# Reading a nanobody interface on a BON domain protein

The nanobody covers an alanine-rich helix, a neighbouring strand and a loop near the end of the chain of its target, a BON domain-containing protein from Actinomycetes. Its framework and second binding loop, CDR2, lie against the helix, while the long CDR3 reaches all three elements.

Target sequence: VGVVARRDLLRTLLHDDDVIAAKVRALLDDYAGSRRRWTVEVTGGAVVIGGEFADAAERAVVAALAHTAAGVTDVSLRPATGVRLGWDD

Starting nanobody: QVQLQESGGGLVQAGGSLRLSCAASGRTFSIEAMGWFRQAPGKEREFVATILVKDGGTYYTDSVKGRFTISRDNAKNTVYLQMNSLKPDDTAVYYCAALAEVSYDPYYYSYKLYWGQGTQVTVSS

Predicted starting complex, target first:
């Protein structure tokens, strides 16, 4: 109990997936305002952002912004079409 | 496995200029974008500017447009931030960042972000 309790407390105090998601949403809202309706899902610090991305530059900014939130370990972007542009060439 | 080293920070009077440099080393072939973020005391780290590796496209946060220019040395993995018309509000630690795509997947763009250690820019009134 004592050994496991210390590890569990550190997980609780460091970063919660819901806290990470709220921070990422705030960063994206500040960047894009209401122009984009991105979804944000966080599991164990891994972030998935779904929606429309105008170009590679917007993907780069969105991914970089999400990475600035404390606790984020990985960022993936899921295009609204379900398949990356040009993949099936 | 990308290392970033910033340089060029310092103290400058309002209205002055500084040029920051950032050199990338290591597994640089996967870098798709490089850029700059900054963090002022008591604030969150914020996006400043980015440049795309493949086509050289540049993008800036609104507060620096017309004053800051990001550029890249085509022969090297080095980016620069030319900062002109500096204001006290530009005072911050400036961090270089490199965004690398780390997997090739039909449904996802997956990225890792690498950071430099930061360089202090102080703009006195």
């Amino acid at each position: 109990v004592g050994v496991v309790a210390r590890r569990d407390l550190l997980r609780t105090l460091l970063h919660d997936d819901d806290v990470i998601a709220a921070k990422v949403r705030a960063l994206l809202d500040d960047y894009a305002g209401s122009r984009r309706r991105w979804t944000v899902e966080v599991t164990g610090g891994a972030v998935v952002i779904g929606g429309e991305f105008a170009d590679a530059a917007e993907r780069a900014v969105v991914a970089a912004l999400a990475h600035t939130a404390a606790g984020v370990t990985d960022v993936s972007l899921r295009p609204a079409t379900g398949v990356r542009l040009g993949w099936d060439d | 496995q990308v290392q970033l080293q910033e340089s060029g920070g310092g103290l400058v009077q309002a209205g002055g200029s500084l040029r920051l440099s950032c050199a990338a080393s290591g597994r640089t072939f996967s870098i798709e974008a490089m850029g700059w973020f900054r963090q002022a005391p008591g604030k969150e780290r914020e996006f400043v500017a980015t440049i795309l590796v493949k086509d050289g496209g540049t993008y800036y946060t609104d507060s620096v447009k017309g004053r800051f220019t990001i550029s890249r040395d085509n022969a090297k993995n080095t980016v620069y931030l030319q900062m002109n018309s500096l204001k006290p509000d530009d005072t911050a630690v400036y961090y270089c960042a490199a965004l690398a795509e780390v997997s090739y997947d039909p449904y996802y763009y997956s990225y890792k972000l690498y950071w430099g250690q930061g360089t202090q820019v102080t703009v006195s009134s």

Every structure and binding outcome here comes from computation, not from experiment. Each candidate carries one or more replacements in the binder and is compared with the parent sequence, the best design up to that point.

## CDR3 on the target's strand and loop

Q: What do D105K and Y109N together do to the interaction?

A: They are predicted to loosen it greatly. In the parent sequence, binder D105 makes a backbone hydrogen bond with target R84, and binder Y109 nestles among target R59, L77, P79 and R84. The candidate cannot be placed reliably, so its contacts are unknown, and neither replacement can be blamed alone.

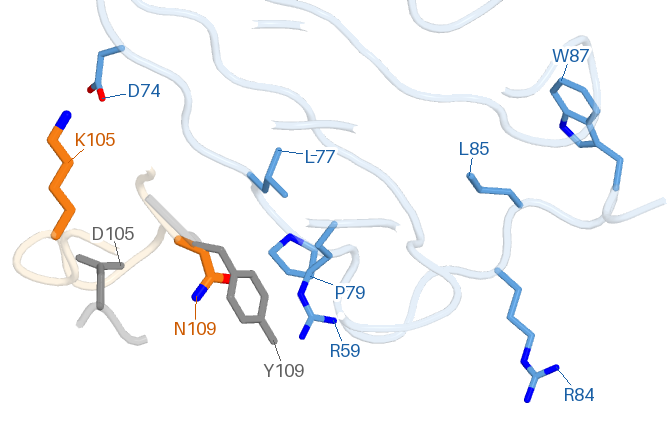
Y109N and D105K near target R59, L77, P79 and R84, with old side chains gray, new ones orange and target residues blue. The close-ups each come from a single predicted structure, whose polar contacts are dashed; the text goes by what most predictions agree on, which may be fewer bonds.

Q: Do Y104A and Y107M improve recognition of the target?

A: No, predicted recognition is about the same, and the parent sequence stays. Alanine at 104 keeps the contact with target W87 but gives up R84. Methionine at 107 only grazes the target, where tyrosine rests on G82 and V83. Neither ring seems essential.

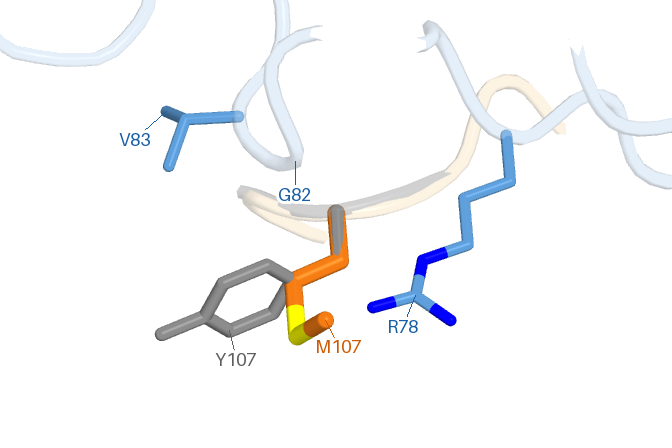
Y107M beside target R78, G82 and V83.

## The edges of the helical face

Q: Does the Y59F candidate lose or gain affinity?

A: Neither, according to the prediction, so it is set aside. This CDR2 position sheds its hydroxyl and trades contact with target A57 for Y31 and V61. Either aromatic ring appears acceptable here.

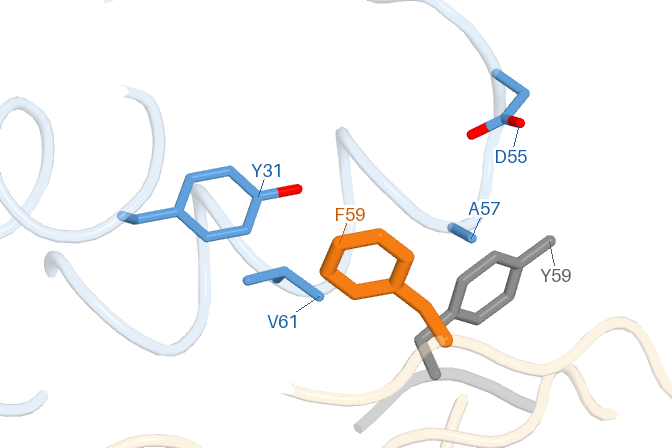
Y59F with target Y31, A57 and V61.

Q: Would you expect Y59Q with L113M to destabilise the complex?

A: No, the complex is predicted to be far more stable, and this candidate becomes the parent sequence. Glutamine keeps contact with target A57, adds V61 and hydrogen-bonds to Y31. Late in CDR3, methionine lies against target A64 and H67 as leucine does, adding a backbone hydrogen bond with H67. This comparison alone cannot divide the credit.

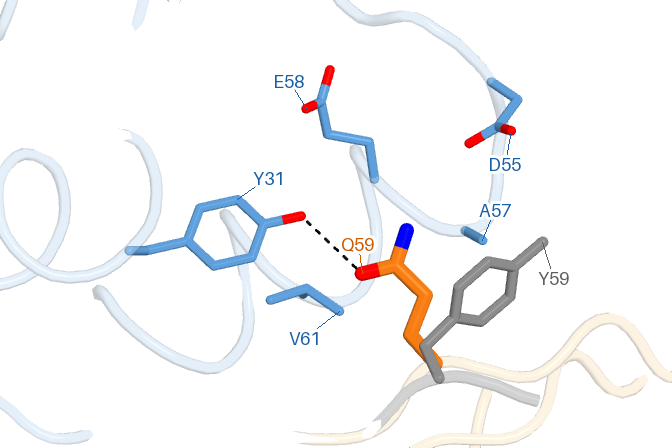
Y59Q with target Y31, A57 and V61.

## Around the middle of CDR3

Q: What does Y109R do to the interaction?

A: It loosens the modelled interaction. Arginine keeps the backbone pairing with target L77 and forms a salt bridge with target D89, but puts a positive charge beside target R59, where the ring packs in the parent sequence. Repulsion may contribute, as may the loss of binder E101's salt bridge with target R84.

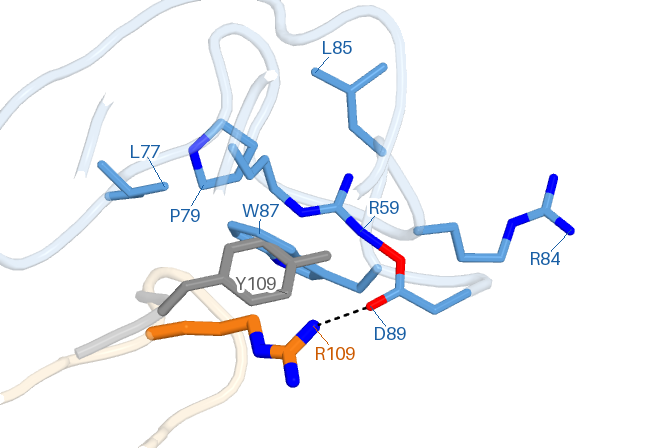
Y109R among target R59, L77, W87 and D89.

Q: Do Y104D and Y107T improve recognition?

A: No, predicted recognition worsens sharply. Aspartate at 104 loses the contact with target W87, and threonine at 107 merely brushes target G82 and V83. Since alanine and methionine are tolerated together here, the trouble may be the more polar newcomers and not the missing rings.

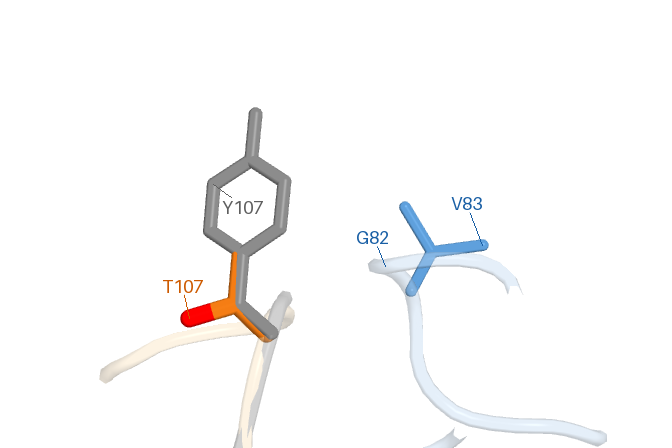
Y107T beside target G82 and V83.

Q: Does the candidate with L52A and D105H lose or gain affinity?

A: It loses predicted affinity. In CDR2, alanine still meets target A56 and A57, as leucine does. Histidine at 105 lacks aspartate's backbone hydrogen bond with target R84, and neighbouring binder P106 comes away from target W87. Either replacement could be responsible.

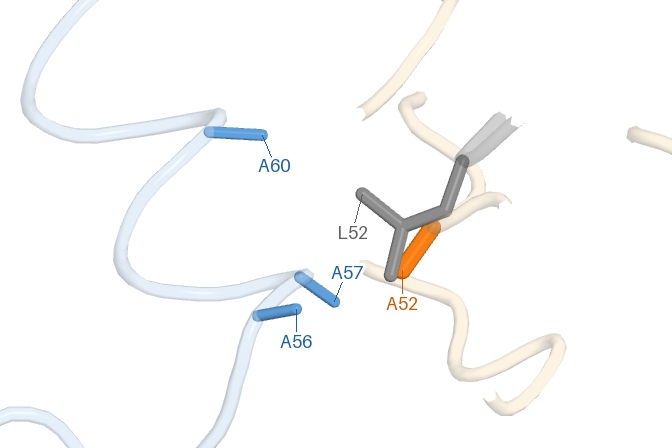
L52A facing target A56, A57 and A60.

Q: Would you expect Y109M to destabilise the complex?

A: Yes, the computed complex is much less stable. Methionine preserves the backbone pairing with target L77 but loses tyrosine's packing against L77, P79 and R84. Binder Y104 and P106 also lose their hold on target W87. With no new charge involved, this suggests that the broad tyrosine side chain helps seat the target's loop.

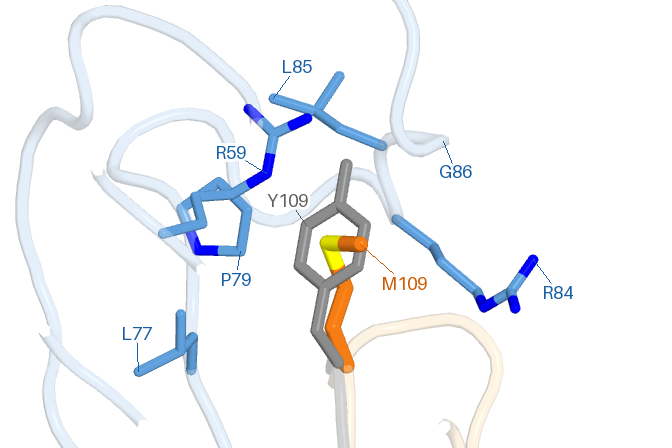
Y109M among target R59, L77, P79 and L85.

## Along the central helix

Q: What does Q59Y do to the interaction?

A: It is predicted to tighten it, and this candidate becomes the parent sequence. Tyrosine exchanges glutamine's hydrogen bond for packing against target Y31, V61 and L65, a largely nonpolar patch that plausibly suits a ring. Binder R45, in the framework, gains hydrogen bonds to the backbone of target H67 and T68.

Only L113M now separates the parent sequence from the start, so methionine earns the credit for the large predicted gain between them.

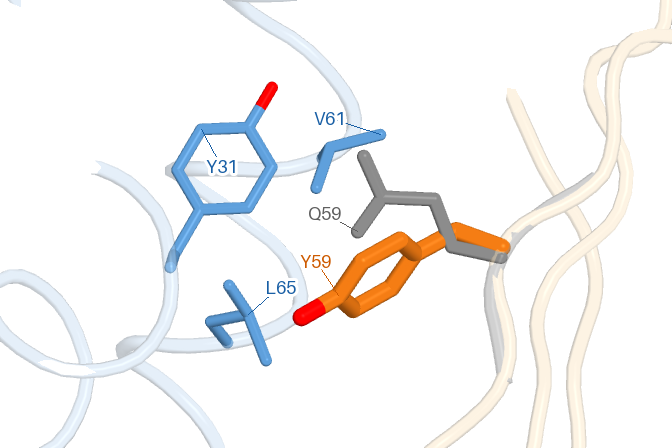
Q59Y with target Y31, V61 and L65, the old binder laid onto the new pose.

Q: Do L99D and D105T improve recognition?

A: No, modelled recognition is far worse. Binder L99, early in CDR3, covers target A60 and A63, whereas aspartate reaches only A60. Position 105 just skims target R84 and W87 before and after. Placing a charge against alanines is a likely cost, although the replacements are not separated here.

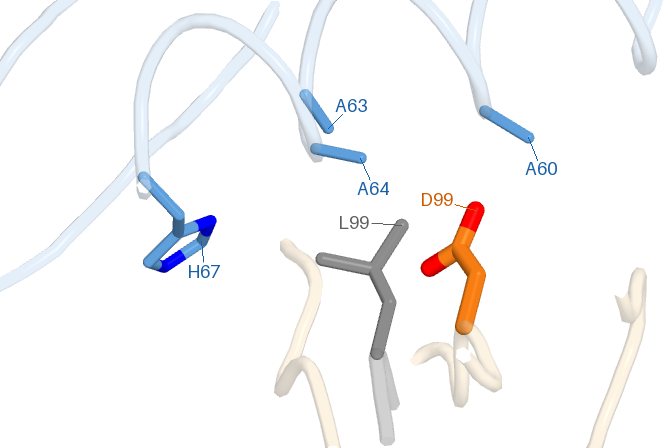
L99D facing target A60, A63, A64 and H67.

Q: Does the candidate with Y59R and M113L lose or gain affinity?

A: It loses a great deal of predicted affinity, even though the new arginine forms salt bridges with target D55 and E58 and a hydrogen bond with Y31. Leucine still meets target A64 and H67, but binder R45 loses its bonds to the helix backbone. Giving up methionine may explain the decline, leaving arginine's own effect uncertain.

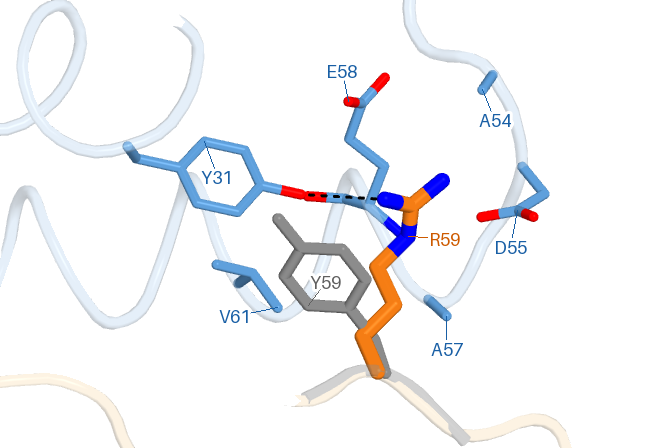
Y59R near target Y31, D55 and E58, the old binder laid onto the new pose.

Q: Would you expect L99P to destabilise the complex?

A: Yes, strong destabilisation is predicted. Proline keeps target A60 but loses A63, and the nanobody shifts, with its F37 moving from target T68 to A64 and L65. Proline's short reach and constrained backbone may both spoil the fit.

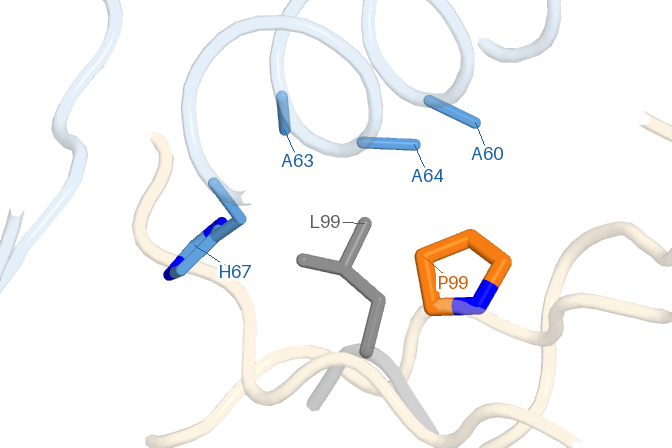
L99P facing target A60, A63, A64 and H67.

Q: What do D55S and M113L do to the interaction?

A: They greatly loosen the computed interaction. Binder position 55, in CDR2, has no lasting target contact with either side chain. Leucine touches target A64 and H67 just as methionine does, yet binder R45 again loses its hydrogen bonds. Position 113 is the likelier cause, though an indirect effect of D55S remains possible.

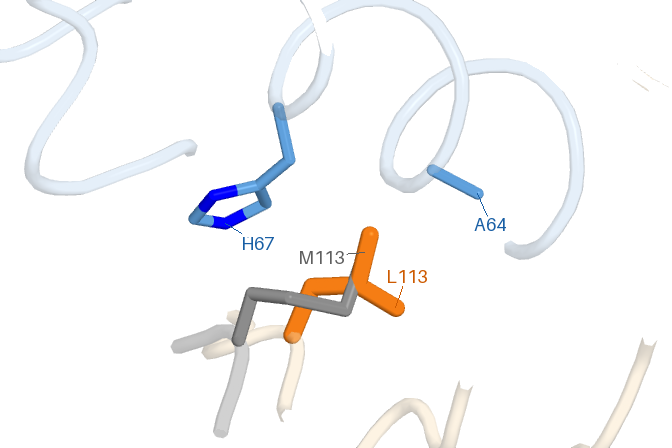
M113L against target A64 and H67.

## CDR3 between the target's loop and helix

Q: Do Y107F and K112N improve recognition?

A: No, predicted recognition falls steeply. Either ring at 107 rests on target V83, and either residue at 112 hardly reaches target H67, so the local contacts do not explain the result. Farther away, binder R45 loses its hydrogen bonds and binder F47 leaves target L65.

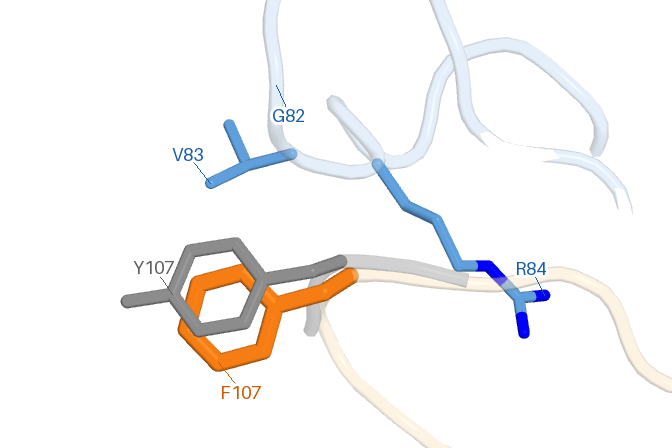
Y107F beside target G82, V83 and R84.

Q: Does the Y107R candidate lose or gain affinity?

A: Predicted affinity is about level, and the parent sequence stays. Arginine swaps tyrosine's packing on target V83 for glancing contacts along the strand and loop. That packing therefore seems to contribute little.

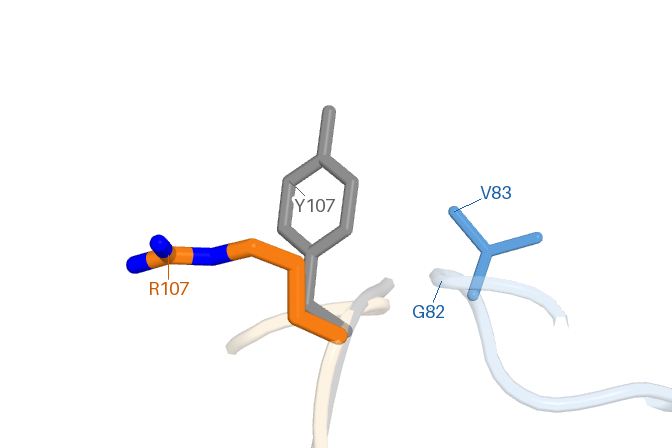
Y107R beside target G82 and V83.

Q: Would you expect L99T with S103N to destabilise the complex?

A: Yes, the modelled complex is far less stable. Threonine loses leucine's contacts with target A60 and A63, while asparagine loses serine's faint contact with target R84. The lost packing at 99 fits the other results there, but S103N may share the blame.

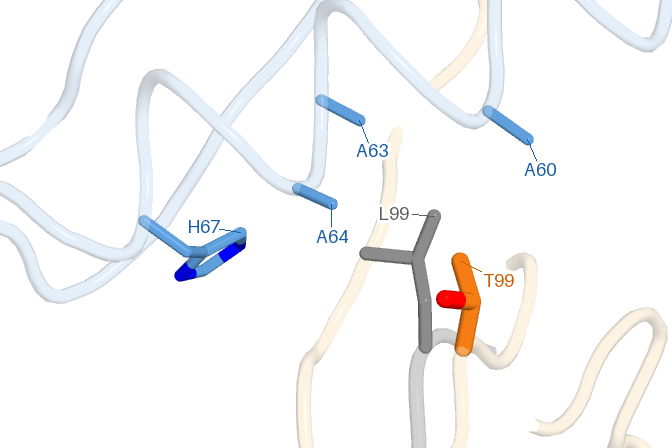
L99T with target A60, A63, A64 and H67.

## The whole interface

The best design overall is the starting nanobody with L113M alone. Its interface is modelled with confidence, and it is predicted to bind far better than the start.

Final sequence: QVQLQESGGGLVQAGGSLRLSCAASGRTFSIEAMGWFRQAPGKEREFVATILVKDGGTYYTDSVKGRFTISRDNAKNTVYLQMNSLKPDDTAVYYCAALAEVSYDPYYYSYKMYWGQGTQVTVSS

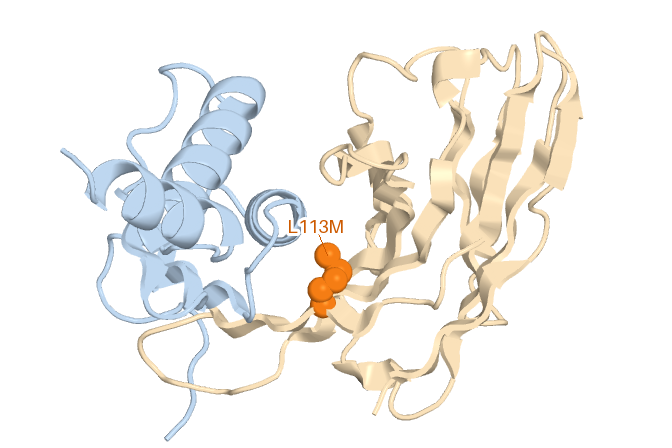
The final complex, with the target pale blue, the binder pale orange and the L113M side chain as orange spheres.

Along the target's helix, the predictions favor nonpolar packing. Methionine outdoes leucine at binder position 113, against target A64 and H67. Their shared contacts do not explain why, though a longer, more flexible chain may fit better. Leucine is favored at binder position 99, over target A60 and A63, and an aromatic ring at binder position 59, beside target Y31 and V61.

Along the strand and loop, the predictions favor tyrosine at binder position 109, among target R59, P79 and R84. The best design also retains backbone pairing with target V75 and L77, and salt bridges from binder E44 and E101 to target K23 and R84 respectively, although no candidate tests these alone. Binder position 107 is more permissive, and 104 appears to accept a small nonpolar residue that still reaches target W87.

The predictions argue against arginine or methionine at binder position 109 and proline at 99. With less certainty, because the evidence comes from paired replacements, they also discourage polar side chains at 99 and a negative charge at 104.